User: The target is the chemotaxis protein CheW from Aureliella helgolandensis: MQEHTVQLVTFELGAATLALDISAVQEISRNSQLTKVPHAPKYVRGIANLRGDVVTILNLHSHLGILANPATKESRILIIKDASETVGLWVDRVSDILPVQVRDLSPPPNNLQGISRTYVQGVFQANGKLILKIDLQNLLNCCHNHSPPAAALCL

The starting design is a 76-residue minibinder: HSVELRNVRVFIKDSSGDIYSRLRTALVMPIGDYLRLLVFNVFDDEPQEIIIDKKTGRTIYKDKDGNEYELVILVD

Predicted complex (target, then binder):
């Protein structure tokens, strides 16, 4: 009997490829207009109104030491929900939806591309790339416990 | 045979590799290890009958023009 398979949405931030469990992804949005938030931390890209709800849109490029890119036609927002929290992640591209065997996930190495190991649940290879499965609970707990913190303190 | 009206998240990968999603309502009919779904307005105005494996939610959908889409459907 085949064991556990998880379905992951893979996405790109610069040259890095990351993944989240599809069950946490509420929708994949295109071409959203964002309202800038004065004096917000740099990881807050803006806010959006999604069907009457105000959703904070985050970018994680600074966590990887990469400058945030301007929007392109490939840019997407992943609307993420865990328990009662909803946020958006601005990503440069959504690249795949992959079934992955849990046994193929390895612990994160010490030398990740500037991202803290505390936000990486595991790593795997697909399509010739190393893909980082994000620990969504840890990411959202950081944002939940404080006004938008300096993300460097949480990472 | 109960028929339930449920919210569904339809994740779509088209033949060009573009990935997007639709939030829809579907009539859901459990049949053994499968769910039979009648989903409105995924690709056109007509209802689409889609059968998915309960465990994976995955299927391949072919439209009337023969285009293939990889679907992952989550029933909320």
């Amino acid at each position: 009997m085949q064991e556990h398979t998880v379905q992951l949405v893979t996405f790109e931030l610069g040259a890095a490829t990351l993944a989240l469990d599809i069950s946490a992804v509420q929708e994949i949005s295109r071409n959203s207009q964002l309202t800038k938030v004065p004096h917000a931390p740099k990881y807050v890209r803006g806010i959006a109104n999604l069907r009457g709800d105000v959703v904070t849109i985050l970018n994680l490029h600074s966590h990887l030491g990469i400058l945030a890119n301007p929007a392109t036609k490939e840019s997407r927002i992943l609307i993420i929900k865990d328990a009662s929290e909803t946020v958006g992640l601005w990503v440069d591209r959504v690249s795949d939806i992959l079934p992955v065997q849990v046994r193929d996930l390895s612990p994160p190495p010490n030398n990740l591309q500037g991202i803290s190991r505390t936000y990486v649940q595991g790593v795997f290879q697909a399509n010739g790339k190393l893909i980082l499965k994000i620990d969504l609970q840890n990411l959202l707990n950081c944002c939940h416990n404080h006004s938008p913190p300096a993300a460097a303190l949480c990472l | 045979h109960s028929v339930e009206l449920r919210n569904v998240r339809v994740f779509i990968k088209d033949s060009s590799g573009d990935i997007y999603s639709r939030l829809r309502t579907a009539l859901v009919m459990p049949i053994g290890d499968y769910l039979r779904l009648l989903v409105f307005n995924v690709f056109d105005d007509e209802p689409q009958e889609i059968i998915i494996d309960k465990k994976t939610g995955r299927t391949i959908y072919k439209d009337k023009d023969g285009n293939e889409y990889e679907l992952v459907i989550l029933v909320d």

Where do they meet?

Reply: All structures and outcomes here are model predictions, not experimental results. The site includes the target's helical I22 and S23, the following stretch from V25 to R30, and the strand from V94 to P99, along with Q7, R51 and R76. Each trial is compared with the reference, the best design so far.

User: What does the first trial, N41D, do? The binder's N41 sits in a loop with no lasting hold on the target.

Reply: It is predicted to improve binding and is carried forward. D41 makes no stable contact either, so the interface doesn't explain the gain.

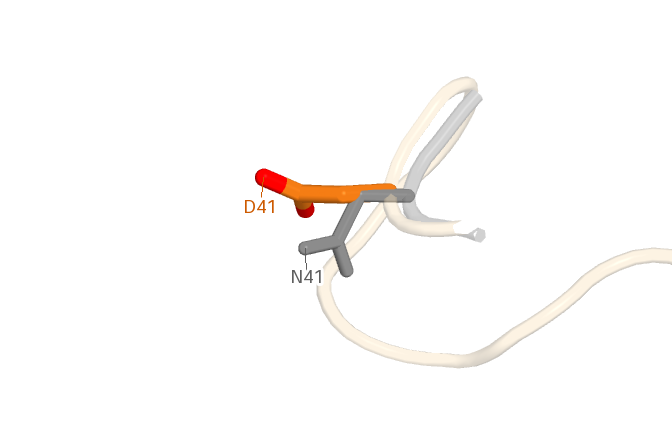
N41D, with no target residue close enough to draw; close-ups show old side chains in gray, new ones in orange and target residues in blue. Here and below, any dashes link polar atoms that lie close in one sampled model; a bond that most other predictions lack is treated as absent in the text.

User: And L5E? The binder's L5, in strand 1, has no regular partner on the target.

Reply: This is also predicted to improve binding, and it joins the reference. E5 forms no lasting contact, so any benefit is presumably indirect.

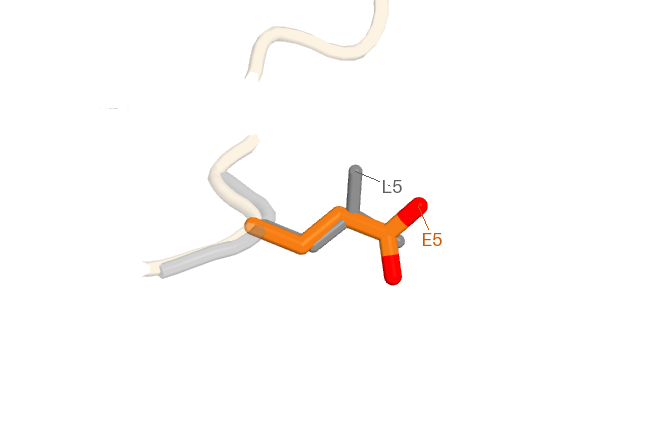
L5E, with no target residue near enough to show.

User: The binder's L74, in strand 6, rests against the target's I22. What about L74W?

Reply: It is predicted to impair binding, so L74 stays. W74 touches both I22 and S23, and the binder's R9 gains a hydrogen bond to the I22 backbone, but its R58 stops leaning on the target's Q7. The bulky ring may shift the fit.

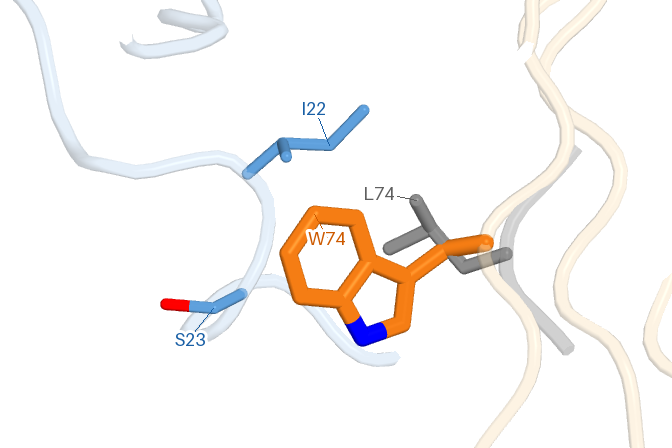
L74W beside the target's I22 and S23.

User: The binder's F11, in strand 1, nestles among the target's I22, V25, I28 and I97. How does F11D fare?

Reply: It is predicted to impair binding severely and is dropped. The binder can no longer be placed reliably. Aspartate probably leaves this hydrophobic patch unfilled while bringing a charge into it.

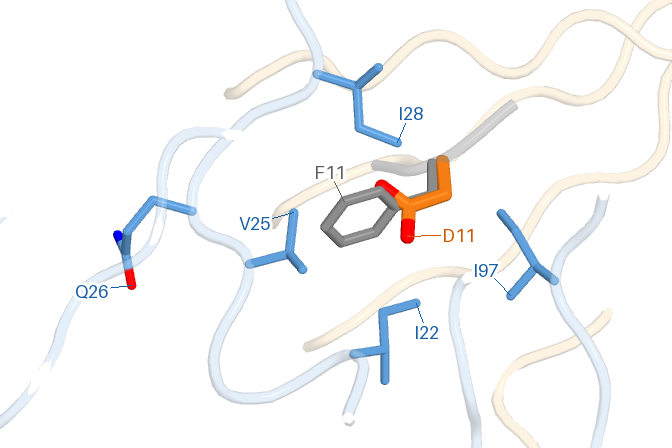
F11D laid onto the reference pose, with the target's I22, V25, Q26, I28 and I97.

User: What about F11H, D18F, T56S and L74F together? Besides the F11 and L74 contacts, the binder's D18 forms salt bridges with the target's R30 and R76, and the T56 backbone hydrogen-bonds to Q7.

Reply: The set is predicted to impair binding greatly and is discarded. No dependable pose emerges. A more polar ring at 11 and the missing charge at 18 are plausible causes, but neither is isolated.

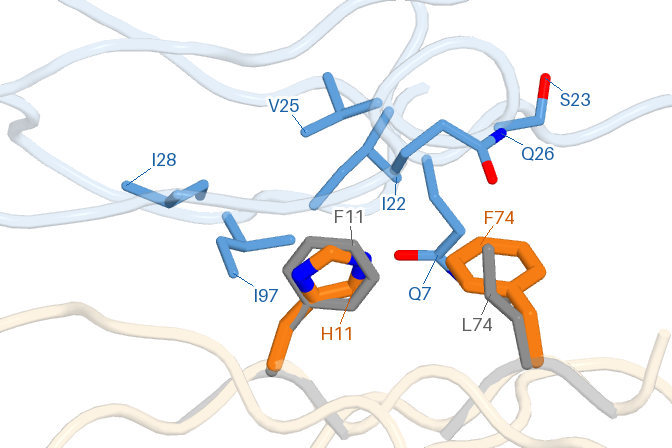
F11H and L74F near the target's Q7, I22, S23, V25, Q26, I28 and I97.

User: Next come F11H, K13P, Y20M and R58Q. The binder's K13 pairs with the target's D96, and Y20 lies against R30. R58 touches P99 and hydrogen-bonds to Q7 and the I97 backbone.

Reply: The reference stands, as these are predicted to impair binding heavily. The binder's placement becomes uncertain. Proline removes a charge and may disrupt strand 1, though any of the substitutions could contribute.

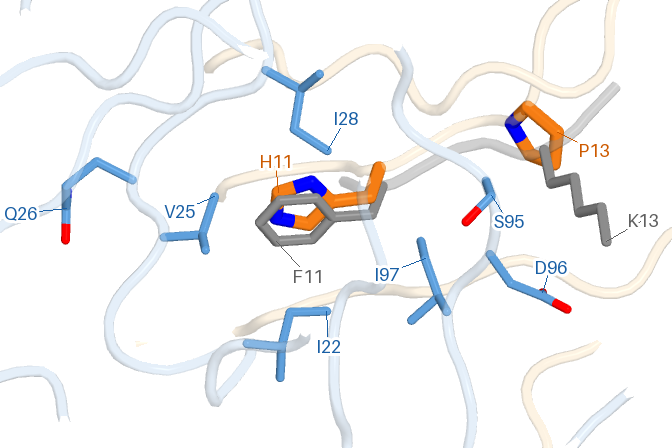
F11H and K13P overlaid on the reference pose, with the target's I22, V25, Q26, I28, S95, D96 and I97.

User: How about V8L, L23R, Y34N and V39P? The binder's L23, in strand 2, only grazes the target's Q26, E27 and R51, and the others have no stable contacts.

Reply: Together they are predicted to improve binding, and all are kept. R23 lies against R51 despite their like charges, the other new residues stay unengaged, and R58 no longer leans on Q7. Arginines can stack, which might help, but no single substitution can take the credit.

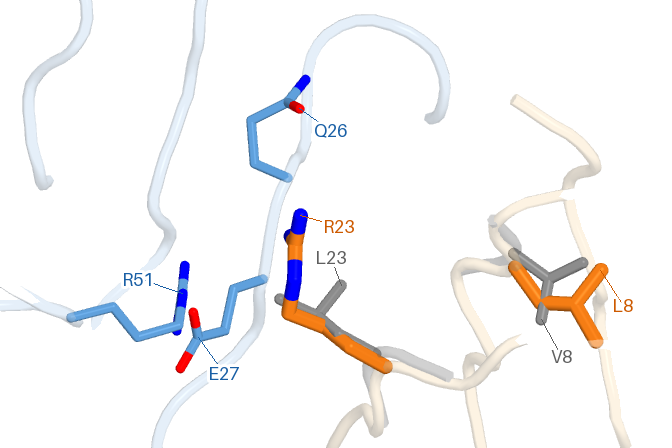
L23R and V8L, with the target's Q26, E27 and R51.

User: The binder's R9, in strand 1, hydrogen-bonds to the backbone of the target's S23 and V25 and rests on Q26. What does R9K do?

Reply: It is predicted to impair binding, so arginine remains. K9 keeps the V25 bond and Q26 contact but loses S23, while the binder's R23 gains a bond to the Q26 backbone. Lysine preserves the charge, yet its single amine probably cannot span the backbone as arginine's broad tip does.

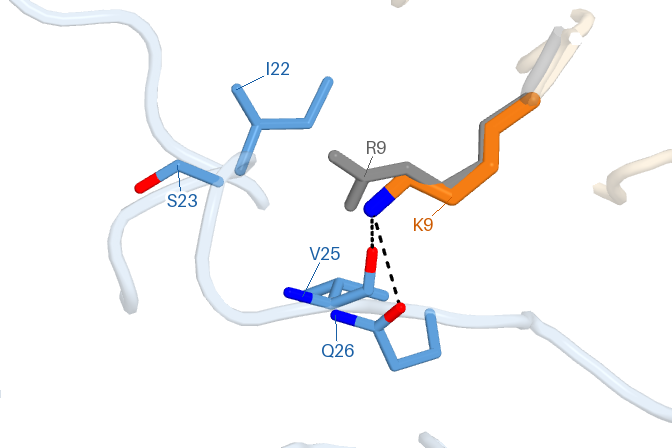
R9K with the target's I22, S23, V25 and Q26.

User: And Y20F, where the binder's strand 2 tyrosine lies against the target's R30?

Reply: Predicted binding is essentially unchanged, and the reference keeps Y20. F20 meets R30 too, suggesting that the hydroxyl adds little.

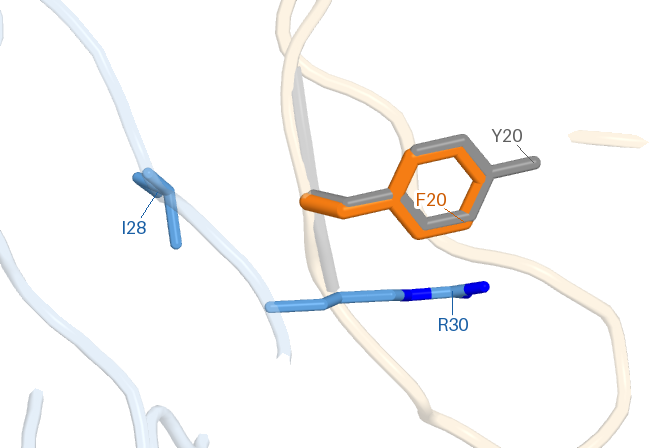
Y20F near the target's I28 and R30.

User: What of R9Q, D18L, R23K and R58W? The old residues reach the target's S23 to Q26 stretch, R30 and R76, R51, and Q7, I97 and P99, respectively.

Reply: This combination is predicted to impair binding sharply and is set aside. It yields no trustworthy arrangement of the complex. Losing several polar anchors at once is a likely reason, though their shares cannot be separated.

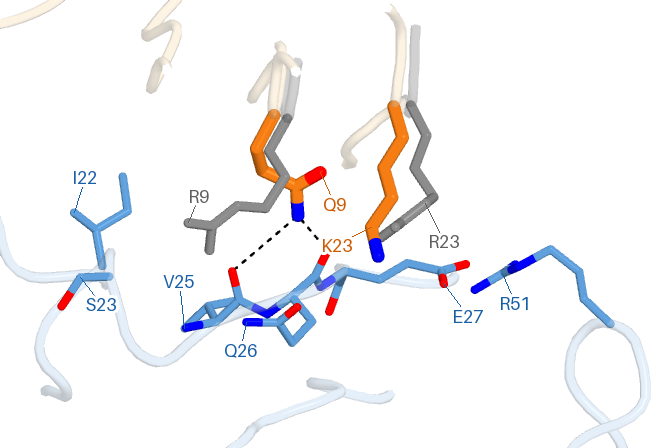
R9Q and R23K with the target's I22, S23, V25, Q26, E27 and R51.

User: Now S2P, R22V, T25K and D41N, all at binder positions without lasting target contacts?

Reply: They leave predicted binding about level and are not adopted. The new residues stay unengaged, though the binder's I19 backbone gains a hydrogen bond to the target's R76. Undoing N41D has no evident net cost here, so its benefit may depend on context or be offset by the other substitutions.

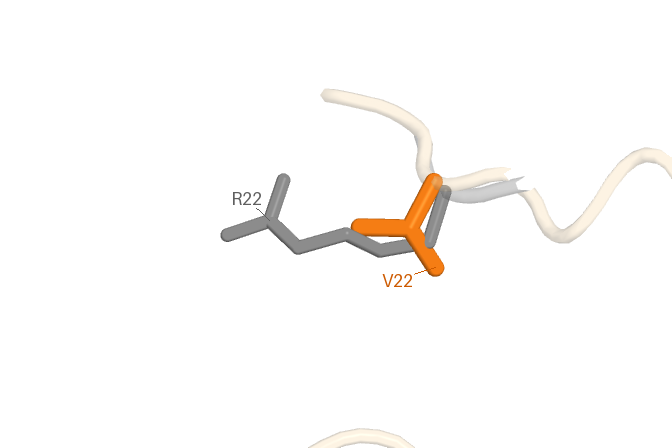
R22V, with no target residue within drawing range.

User: The binder's V72, in strand 6, touches the target's I22. How does V72M compare?

Reply: Methionine is predicted to impair binding and is not kept. M72 reaches the target's Q7 as well as I22, and the I19 bond to R76 appears again, but the binder's T56 loses its backbone bond to Q7. The longer side chain may crowd that bond out.

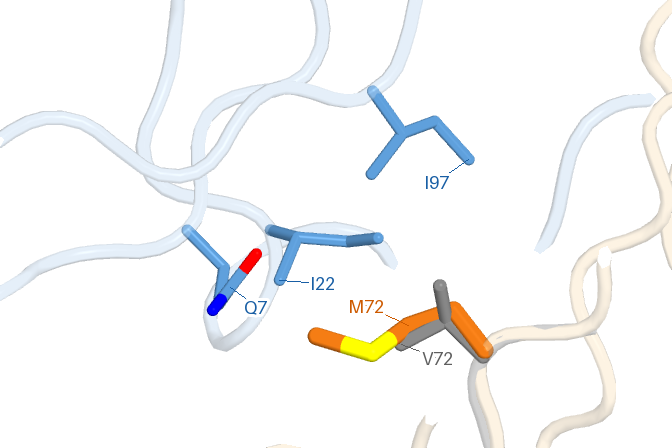
V72M with the target's Q7, I22 and I97.

User: What about R9H, replacing the arginine that bonds to the target's S23 and V25 backbone?

Reply: The substitution is predicted to impair binding drastically, so R9 stays. H9 still touches Q26 but makes neither hydrogen bond, probably because it is too short. Elsewhere, the binder's R23 trades R51 for the Q26 backbone, and V72 reaches I97.

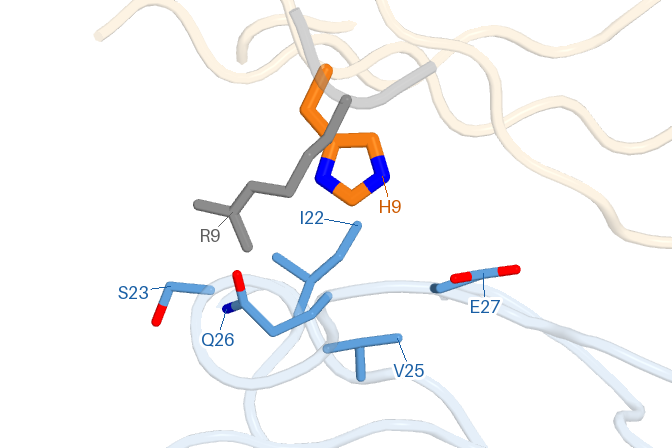
R9H with the target's I22, S23, V25, Q26 and E27.

User: And I19L, R23L, R58H and V72M? The binder's I19, in strand 2, covers the target's V94 through I97. R23 meets R51, R58 holds Q7, I97 and P99, and V72 touches I22.

Reply: These are predicted to impair binding by a wide margin, and none is retained. L19 covers the same residues, but L23 makes only glancing contact and H58 disengages. M72 spreads to Q7 and I97, and the T56 bond to Q7 disappears again. V72M is unfavorable alone, and losing R58's hold plausibly adds to the cost.

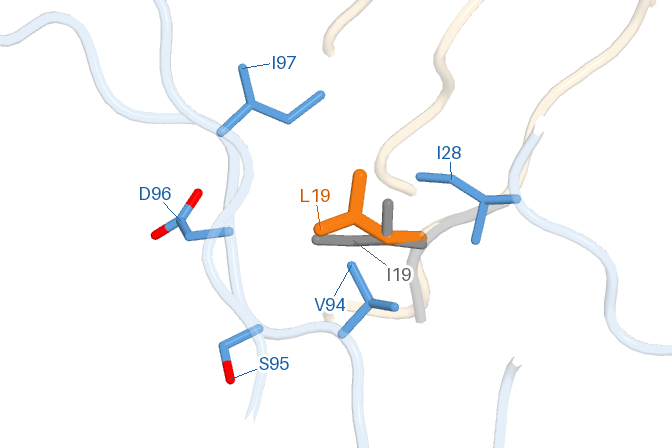
I19L with the target's I28, V94, S95, D96 and I97.

User: How do F11H, Y20L, V72L and L74F fare? The binder's F11 fills the hydrophobic patch, Y20 meets the target's R30, and V72 and L74 touch I22.

Reply: They are predicted to impair binding profoundly, leaving the reference in place. The pose is again unresolved. Every set containing F11H behaves this way, which casts suspicion on histidine without isolating it.

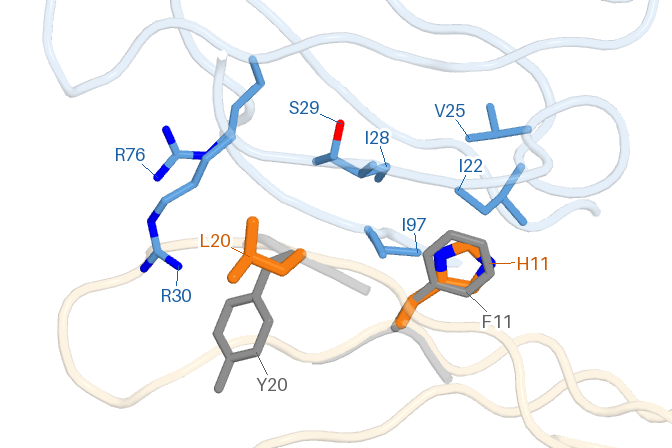
F11H and Y20L with the target's I22, V25, I28, S29, R30, R76 and I97.

User: What about F11Y, adding a hydroxyl to the ring among the target's I22, V25, I28 and I97?

Reply: It is predicted to impair binding strongly, so F11 remains. Y11 still touches I22, I28 and I97, but swaps its packing against V25 for a hydrogen bond to that residue's backbone. The binder's I19 and R23 also gain bonds, to R76 and Q26. These apparently fail to compensate for a polar group in a snug, hydrophobic spot.

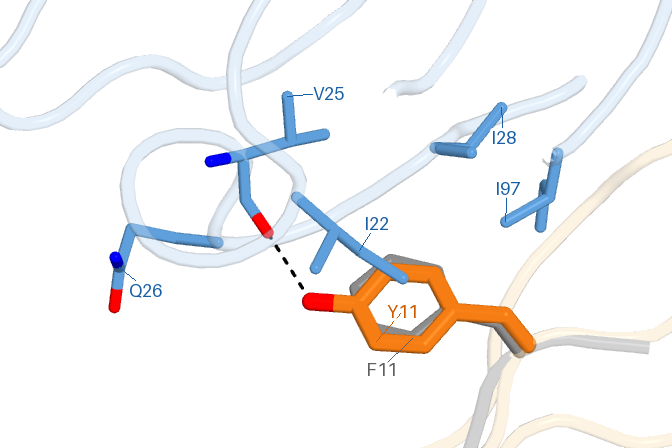
F11Y with the target's I22, V25, Q26, I28 and I97.

User: Which design is best overall?

Reply: The one carrying L5E, V8L, L23R, Y34N, V39P and N41D: HSVEERNLRVFIKDSSGDIYSRRRTALVMPIGDNLRLLPFDVFDDEPQEIIIDKKTGRTIYKDKDGNEYELVILVD

It is predicted to bind far better than the start, with a confidently modelled interface. Only R23 among the new residues contacts the target, so the contacts explain little of the gain.

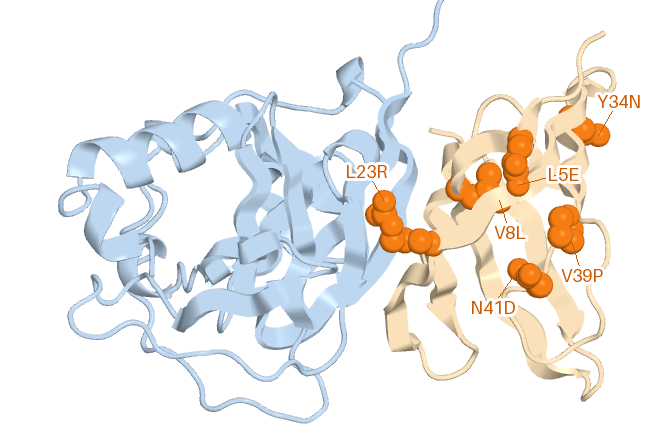
The final complex, with the target pale blue, the binder pale orange and side chains that differ from the start as orange spheres.

User: What does this target want from a binder?

Reply: The predictions favor phenylalanine at binder position 11, against the target's I22, V25, I28 and I97, and arginine at 9, bonding to the S23 and V25 backbone. Near the target's I22, they prefer valine at 72 and leucine at 74 to the larger methionine and tryptophan. Either tyrosine or phenylalanine suits position 20, beside R30.

Other contacts are never tested alone, but the best design keeps them. The binder's K13 pairs with D96, and D18 with R30 and R76. I19 covers V94 through I97, S21 bonds to the I28 backbone, R23 meets R51, and T56 and R58 hold Q7.

The predictions argue against polar or charged groups at 11, shorter side chains at 9, extra bulk beside the target's I22, and replacing several anchors at once. Added contacts alone do not mean better predicted binding.